Our target was a CZB domain-containing protein from Pseudomonadota, and this is the chain we worked against: MSQLTELSQNLEQSITGASLLSNAELANLEELSLKLEVYKVLMGLSNLTAEQLPDYTECRLGQWYYAGEGKASFSKSSGYREMEKPHQAVHDNARNAVARFHNGDYDGALSALAAMEQANITVIKGMSHFLKL

The starting binder was a 94-residue helical minibinder: MSIIKKILKIFKEDSDEDSKKDAKKMAKKVKKRLKQLRKEFKSDKGDKRLNFVINLGMIMAKQASKNPDDYVLFAKFLETLEEFIEKFEEGFKN

Here is the predicted structure of the unmutated complex.
């Protein structure tokens, strides 16, 4: 077995590992962009409706979780299963905050926003714990 | 010069310092200034939209101080807050 063959295999494994981390980091950044859009609506700088926000299966993290590298590589991890409900809560509360704001329920919009942020902390912790692999 | 422009200047000056890279320290500084803004507009002169935006900012600053990975969102909030204050001041003059 040549040393070149071993080096090539090690490099491929390193690139694959870096790709998995990069996708998870991009998923976290997309969740941050979702939060920014919610804040822009609540500040009157965007007219997006709750229905125009992606649900939890339509975003990059959802795609990663249900059909992508997350499912293929990490679905047997306990942190993987525990991440689904907090992720759903981020999107549900984001849409709820926007919907309540458009209905003039400003206290409800702020409450949903706070719940969205709390759920996002759990997602971030789950991703960090999960990717300690 | 309106009091709102003076407040906006203070936010811009602080956002240009190296403390920007320490998201936790910057979030605490912004939270302190949002509390001061609320005190200066506490009377019946306060616009409901300004109070709502201040409360949004307080939520954001609280989360950024707990999780500095939210720095990108916090920086974009500062840009949005600046735009909102400018629009609020235009409406107030009319």
């Amino acid at each position: 077995m040549s040393q070149l063959t071993e080096l090539s295999q090690n490099l491929e494994q390193s690139i694959t590992g870096a790709s998995l981390l990069s996708n998870a980091e991009l998923a976290n950044l997309e969740e941050l962009s979702l939060k920014l859009e919610v804040y822009k609506v609540l500040m009157g700088l965007s007219n997006l409706t709750a229905e125009q926000l992606p649900d939890y299966t339509e975003c990059r993290l959802g795609q990663w979780y249900y059909a992508g590298e997350g499912k293929a590589s990490f679905s047997k991890s306990s942190g993987y299963r525990e991440m689904e409900k907090p992720h759903q809560a981020v999107h549900d509360n984001a849409r709820n905050a926007v919907a309540r704001f458009h209905n003039g329920d400003y206290d409800g919009a702020l409450s949903a926003l706070a719940a969205m942020e709390q759920a996002n902390i759990t997602v971030i912790k789950g991703m960090s714990h999960f990717l300690k692999l | 010069m309106s009091i709102i422009k003076k407040i906006l200047k203070i936010f811009k000056e602080d956002s240009d310092e190296d403390s920007k890279k320490d998201a936790k320290k910057m979030a605490k500084k912004v939270k302190k200034r949002l509390k001061q803004l609320r005190k200066e507009f506490k009377s019946d002169k306060g616009d409901k939209r300004l109070n709502f935006v201040i409360n949004l900012g307080m939520i954001m600053a609280k989360q950024a101080s707990k999780n500095p990975d939210d720095y990108v969102l916090f920086a974009k909030f500062l840009e949005t807050l600046e735009e909102f204050i400018e629009k609020f001041e235009e409406g107030f003059k009319n």

The site was mostly helical. One stretch of the target ran from Leu29 to Met43, offering leucines along with Lys35, Tyr39 and Lys40, then turned into a loop at Gly44 and Leu45. A second stretch offered Phe101, Tyr106, Ala109, Leu110, Leu113 and Glu117. The binder met this surface with its third and fourth helices. Everything I say about structure or binding came from computation; nothing here was measured at the bench.

### Candidate N55F/L73V

The first candidate changed two binder residues. Asn55, on helix 3, lay against the target's Leu110. Leu73, on helix 4, rested on the target's Lys35 and Leu36.

With N55F/L73V applied, contact with the target was predicted to weaken, so the starting design remained the incumbent. The model could not place either new side chain with confidence. Perhaps the bulk of Phe55 was hard to fit where a smaller residue had been, but the contacts could not confirm it.

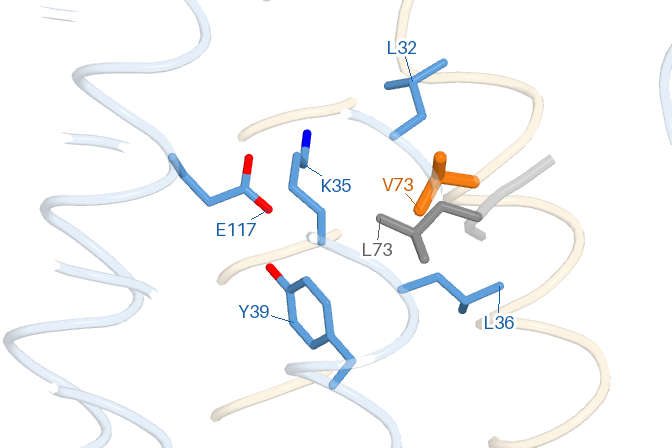
L73V on the binder, with the old side chain in gray, the new one in orange, and the target's Lys35, Leu36 and neighboring residues in blue. In every panel, a dashed line is a polar contact in that particular model; the text goes by what most predictions agree on, which may be fewer bonds.

### Candidate L56Y/D70R

Next came Leu56, on helix 3, which touched the target's Tyr39 and Leu42, and Asp70, in the loop before helix 4, which formed a salt bridge with the target's Lys35.

Variant L56Y/D70R was annotated, by prediction, as affinity-lowering. The incumbent stood. Again neither new side chain had a trustworthy position. The likely trouble was charge: arginine cannot keep a salt bridge with a lysine. Tyr56 changed at the same time, though, so the blame could not be divided.

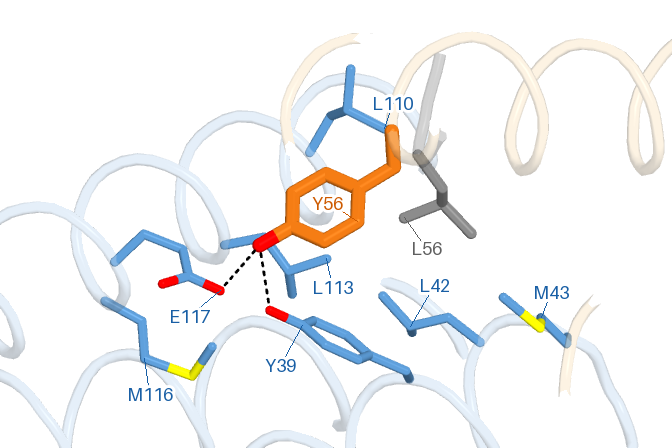
L56Y on the binder, shown with the target's Tyr39, Leu42 and nearby residues.

### Candidate L56V/F77Y

Here the binder's Leu56 became valine instead, and Phe77, on helix 4, became tyrosine. In the incumbent, Leu56 touched the target's Tyr39 and Leu42, while Phe77 sat against its Met43.

My guess, following the model, is that L56V/F77Y strengthens binding by a large margin. It became the incumbent. The binder shifted in its predicted pose. Val56 now reached the target's Tyr39, Leu42, Met43 and Leu113. Tyr77 nestled among Leu32, Leu36 and Tyr39 and hydrogen-bonded to Lys35 and Glu117. Elsewhere, the binder's Arg49 gained a hydrogen bond to the backbone of the target's Leu42. A plausible reason is that tyrosine kept an aromatic ring while adding a polar group, though the two changes were never separated.

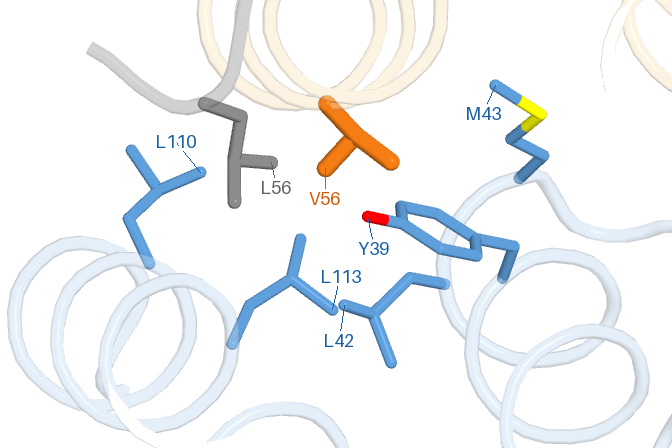
L56V on the binder, among the target's Tyr39, Leu42, Met43, Leu110 and Leu113.

### Candidate Y77E/E83I

This candidate replaced that new Tyr77, with its hydrophobic contacts and paired hydrogen bonds, by glutamate. It also turned Glu83, on helix 4 against the target's Leu45, into isoleucine.

With Y77E/E83I in place, contact with the target was predicted to weaken severely, and the incumbent was kept. Glu77 formed a salt bridge with the target's Lys35 but touched only Leu32 besides, and it sat near Glu117. Ile83 held no steady contact. Like charges at Glu77 and Glu117 probably hurt, although the pose also moved.

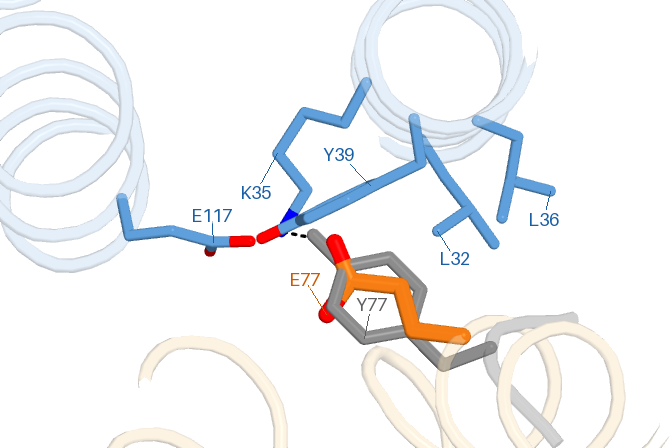
Y77E on the binder, with the target's Leu32, Lys35, Leu36, Tyr39 and Glu117.

### Candidate F52I/Q63E

Two helix 3 positions changed. The binder's Phe52 filled a patch made by the target's Leu42, Phe101, Tyr106, Ala109 and Leu110. Its Gln63 lay beside the target's Glu117.

Variant F52I/Q63E was annotated as strongly affinity-lowering in the computed ranking. The incumbent held its place. Neither replacement had a confident position. Isoleucine lacks the aromatic ring that had covered so broad a patch, which may explain part of the loss; Glu63 could have contributed too.

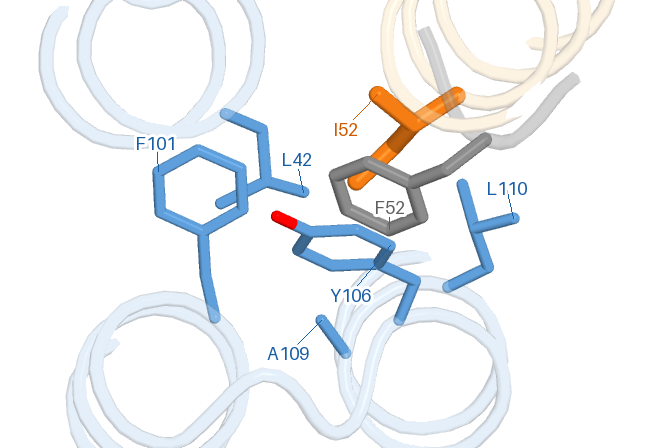
F52I on the binder, facing the target's Leu42, Phe101, Tyr106, Ala109 and Leu110.

### Candidate L73Y/K76R

Both changes fell on helix 4. After the earlier shift, the binder's Leu73 lay on the target's Leu32, and its Lys76 lay along Leu36.

My guess, going by the prediction, is that L73Y/K76R weakens binding. The incumbent was unchanged. Curiously, Tyr73 kept Leu32 and added Lys35, with hydrogen bonds to Lys35 and Glu117. Arg76 still touched Leu36 but came close to the target's Lys40. Repulsion between those positive charges is one possible cost, but the extra contacts from Tyr73 leave the result only partly explained.

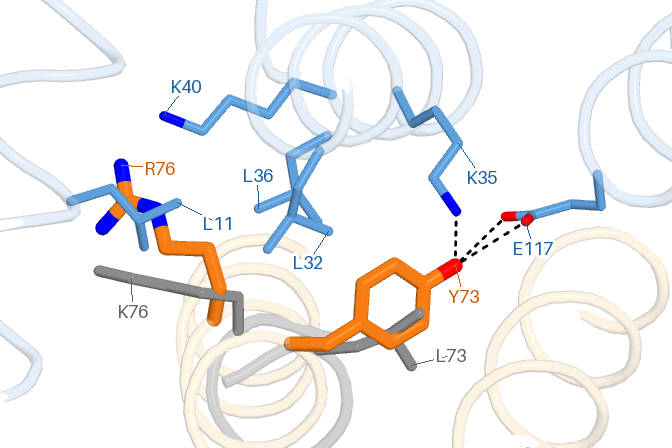
L73Y and K76R on the binder, near the target's Leu32, Lys35, Leu36, Lys40 and Glu117.

### Candidate I59K/A61V

Back on helix 3, the binder's Ile59 touched the target's Leu113, and Ala61 had no steady contact with the target.

With I59K/A61V applied, contact with the target was predicted to strengthen, and this candidate became the incumbent. Yet the visible contacts thinned. Lys59 only grazed Leu113, Val61 touched nothing steadily, and the binder's Asn55 and Val56 each lost a contact. The interface did not explain the gain, and the two changes could not be told apart.

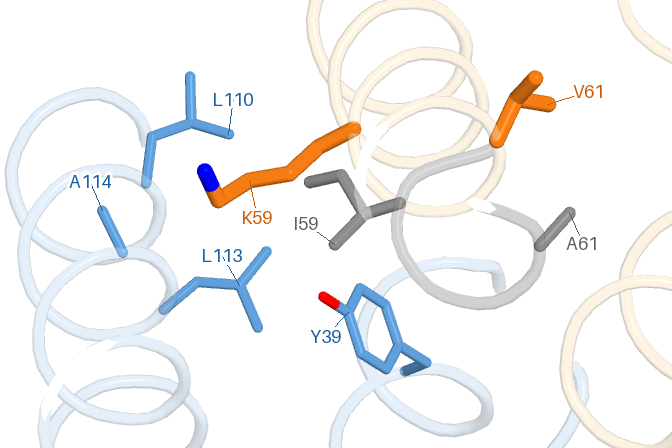
I59K and A61V on the binder, with the target's Tyr39, Leu110, Leu113 and Ala114.

### Candidate R49H/F52L

The binder's Arg49 lay on the target's Phe101 and Tyr106. Phe52 still covered Leu42, Phe101, Tyr106, Ala109 and Leu110.

Variant R49H/F52L was annotated, again by prediction, as strongly affinity-lowering, and the incumbent stayed. His49 hydrogen-bonded to the backbone of the target's Leu42 and kept Phe101 but lost Tyr106. Leu52 kept most of its patch, losing Ala109. The pose shifted, and the binder's Tyr77 lost its hydrogen bond to Lys35. Leucine's missing aromatic ring is a reasonable suspect, in line with the isoleucine result.

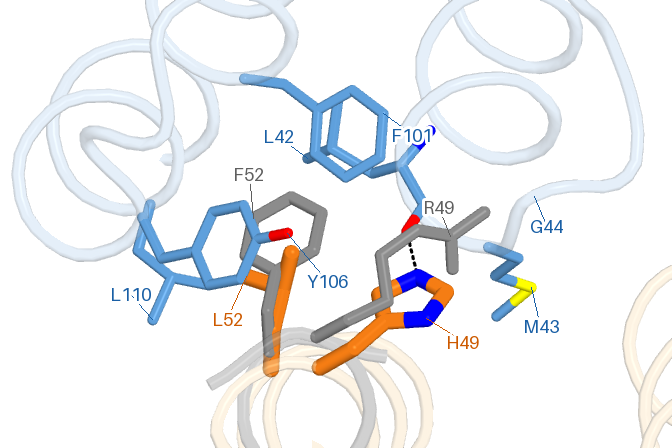
R49H and F52L on the binder, the old binder laid onto the new pose, with the target's Leu42, Phe101, Tyr106 and Leu110.

### Candidate R49E/V53Q

The binder's Arg49, on the target's Phe101 and Tyr106, was changed to glutamate. One turn along helix 3, Val53 sat against the target's Met43 and was changed to glutamine.

My guess, on the model's evidence, is that R49E/V53Q strengthens binding, and it became the incumbent. Glu49 merely brushed Tyr106, and the binder's Lys48 lost its contact there. Gln53 held on to Met43 and added a hydrogen bond to that residue's backbone. That polar side chain, able to hydrogen-bond where valine's could not, is the clearest candidate reason, but Glu49 arrived with it.

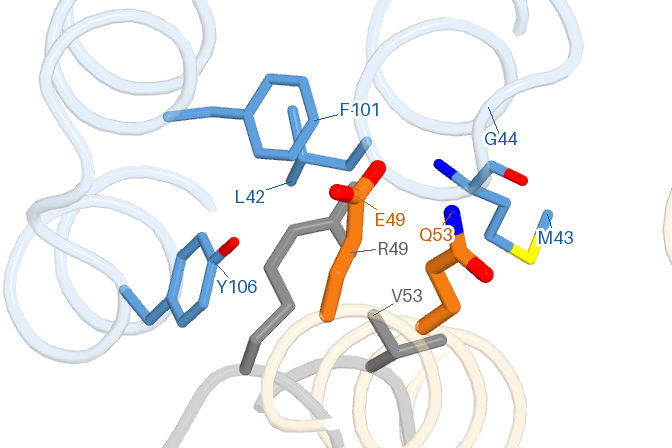
R49E and V53Q on the binder, beside the target's Leu42, Met43, Gly44, Phe101 and Tyr106.

### Candidate Q53L/K76P

Gln53, with its contact and hydrogen bond at the target's Met43, became leucine. On helix 4, Lys76, resting on the target's Leu36, became proline.

With Q53L/K76P applied, contact with the target was predicted to weaken greatly. The incumbent remained. Leu53 still touched Met43 but could not make the hydrogen bond. Pro76 moved to Leu32. Proline also fits poorly inside a helix, so the size of the drop may owe much to that change.

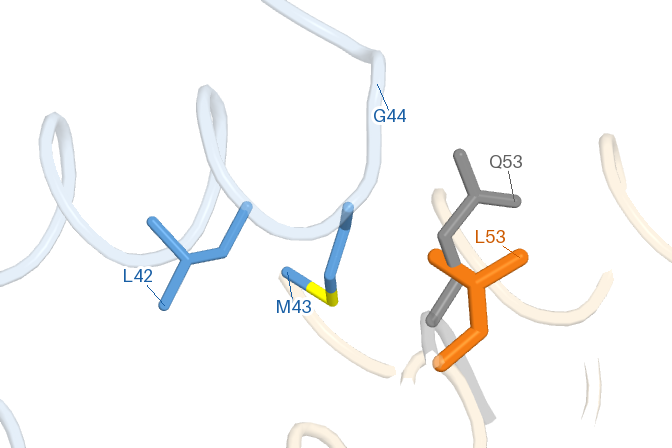
Q53L on the binder, with the target's Leu42, Met43 and Gly44.

### Candidate I4L/Y77E

Ile4, on the binder's first helix, had no steady contact with the target. Tyr77 again lay among Leu32, Leu36 and Tyr39, hydrogen-bonded to Lys35 and Glu117.

Variant I4L/Y77E was annotated as affinity-lowering in the computed ranking, leaving the incumbent as it was. Leu4 just grazed the target's Ser14. Glu77 kept a salt bridge with Lys35 but lost its hydrophobic neighbors and Glu117. The likely reason is that a charge pair did not replace everything the aromatic ring had covered.

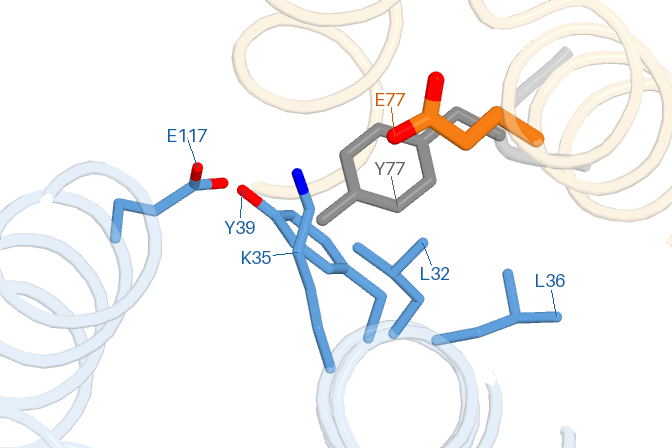
Y77E on the binder, with the target's Leu32, Lys35, Leu36, Tyr39 and Glu117.

### Candidate R33H/M60G

The binder's Arg33, on helix 2, made no steady contact. Met60, on helix 3, sat against the target's Tyr39.

My guess, from the prediction, is that R33H/M60G weakens binding considerably. The incumbent stood. His33 also touched nothing, and Gly60 hardly reached Tyr39. Glycine has no side chain to fill the space and makes a helix more flexible, a probable cause here.

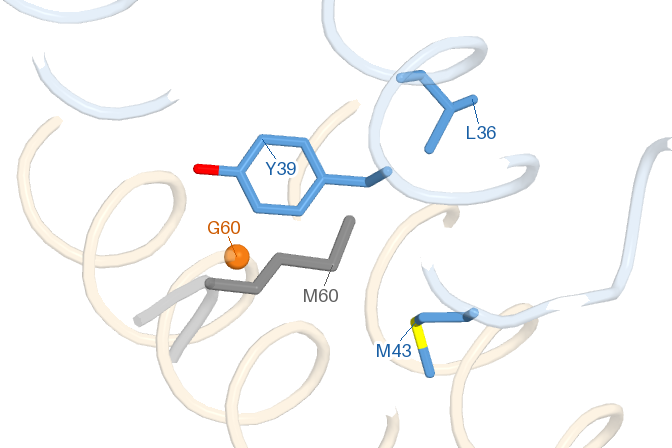
M60G on the binder, near the target's Leu36, Tyr39 and Met43.

### Candidate K59M/L81Y

The binder's Lys59 now lay on the target's Leu110, while Leu81, on helix 4, lightly touched Met43.

With K59M/L81Y in place, contact with the target was predicted to weaken by a wide margin, and the incumbent was retained. Met59 moved onto the target's Leu113 and Ala114, and Tyr81 lost its light touch. The pose shifted, and the binder's Glu49 and Met60 gained contacts. Those gains did not account for the fall.

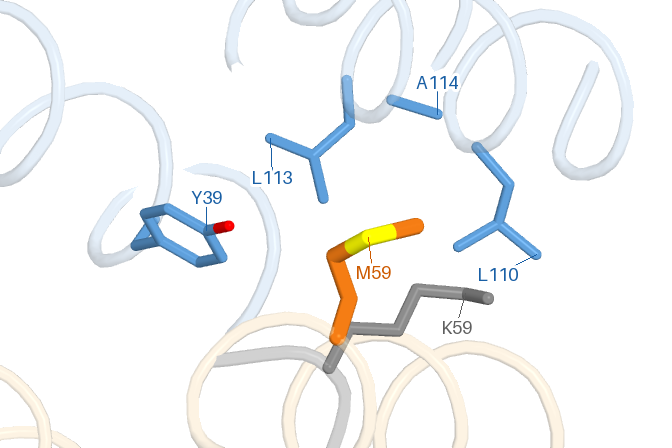
K59M on the binder, with the target's Tyr39, Leu110, Leu113 and Ala114.

### Candidate V72L/Y77L

On helix 4, the binder's Val72 skimmed the target's Leu29 and Leu32. Tyr77 kept its mixed set of hydrophobic contacts and hydrogen bonds.

Variant V72L/Y77L was annotated, by prediction, as strongly affinity-lowering. The incumbent did not change. Leu72 settled on Leu32, but Leu77 kept only Leu36 and Tyr39. Leucine cannot form tyrosine's side-chain hydrogen bonds, which probably mattered.

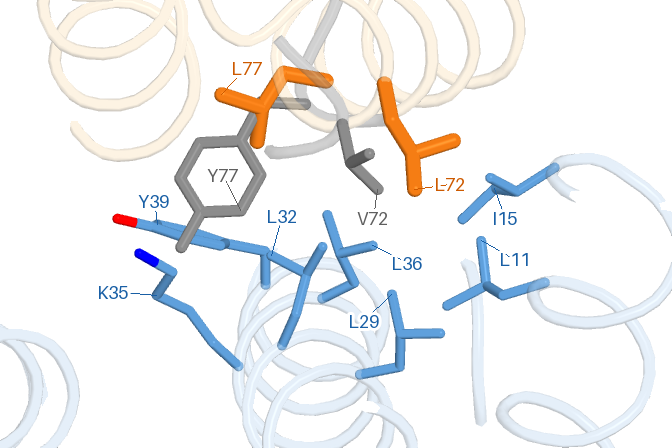
V72L and Y77L on the binder, with the target's Leu29, Leu32, Lys35, Leu36 and Tyr39.

### Candidate L8Q/F84Y

Leu8, on the binder's helix 1, had no steady contact. Phe84, on helix 4, lay against the target's Met43.

My guess, following the model, is that L8Q/F84Y leaves binding about unchanged. With no clear gain, the incumbent was kept. Gln8 still touched nothing, and Tyr84 stayed on Met43. Keeping an aromatic ring there may be why so little moved.

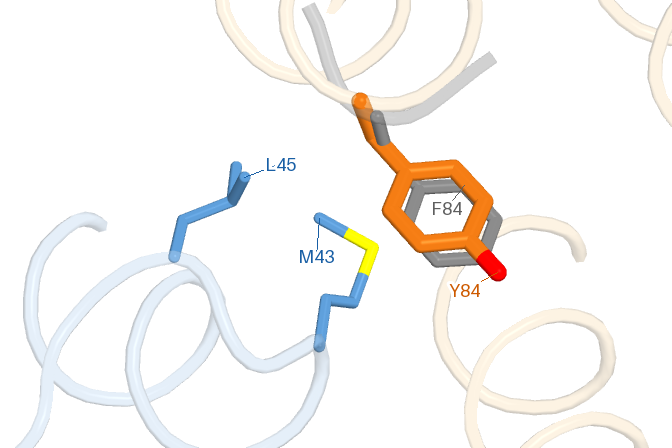
F84Y on the binder, beside the target's Met43 and Leu45.

### Candidate V56Q/K59W

The binder's Val56 rested on the target's Tyr39, Leu42 and Met43, and Lys59 on Leu110.

With V56Q/K59W applied, contact with the target was predicted to weaken sharply, so the incumbent stayed. Gln56 only skimmed its neighbors, while Trp59 reached Tyr39 and Glu117. The binder's Tyr77 lost its hydrogen bond to Lys35. A polar side chain among mostly hydrophobic ones was a likely handicap, though Trp59 came along with it.

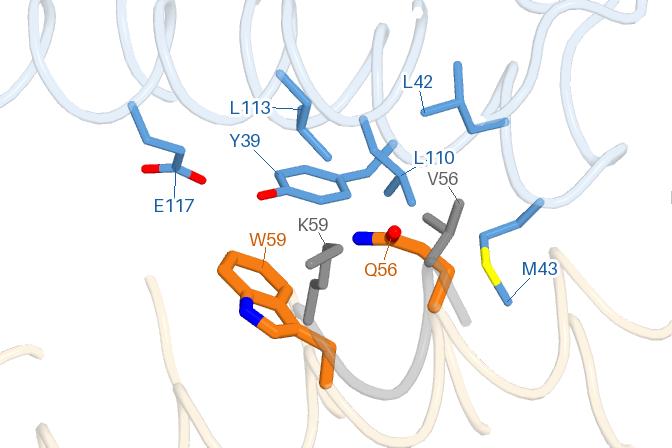
V56Q and K59W on the binder, near the target's Tyr39, Leu42, Met43, Leu110, Leu113 and Glu117.

### Where it ended

The overall best was the incumbent set by R49E/V53Q, which also carried L56V, F77Y, I59K and A61V. It was predicted to bind far better than the start: MSIIKKILKIFKEDSDEDSKKDAKKMAKKVKKRLKQLRKEFKSDKGDKELNFQINVGMKMVKQASKNPDDYVLFAKYLETLEEFIEKFEEGFKN

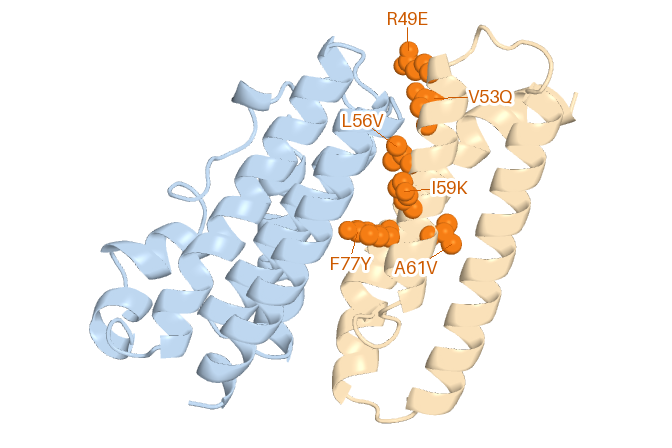
The whole final complex, target in pale blue and binder in pale orange, with the side chains that differ from the start as orange spheres.

### What this target wants

The predictions favored a mostly hydrophobic helix 3 with a few well-placed polar groups. Phe52 anchored the patch around the target's Phe101, Tyr106 and Leu110; both smaller, non-aromatic replacements came with large losses. Position 56 favored compact valine, with tyrosine and glutamine each part of a losing pair. Met60 appeared worth keeping against Tyr39, and Gln53 suited Met43, where its side chain could also reach the backbone.

On helix 4, Tyr77 had the most consistent support. It joined hydrophobic contacts with hydrogen bonds to Lys35 and Glu117, and neither glutamate nor leucine held up in its place. Position 84 seemed content with either aromatic residue. Leu73 and Lys76 were best left alone, especially against proline at 76.

Charge deserves care: avoid adding negative groups near the target's Glu117 or positive ones near Lys35 and Lys40. Lysine at 59 ranked above isoleucine, methionine and tryptophan, for reasons the contacts did not show. Most changes were tested in pairs, so treat these lessons as computed leanings rather than settled rules.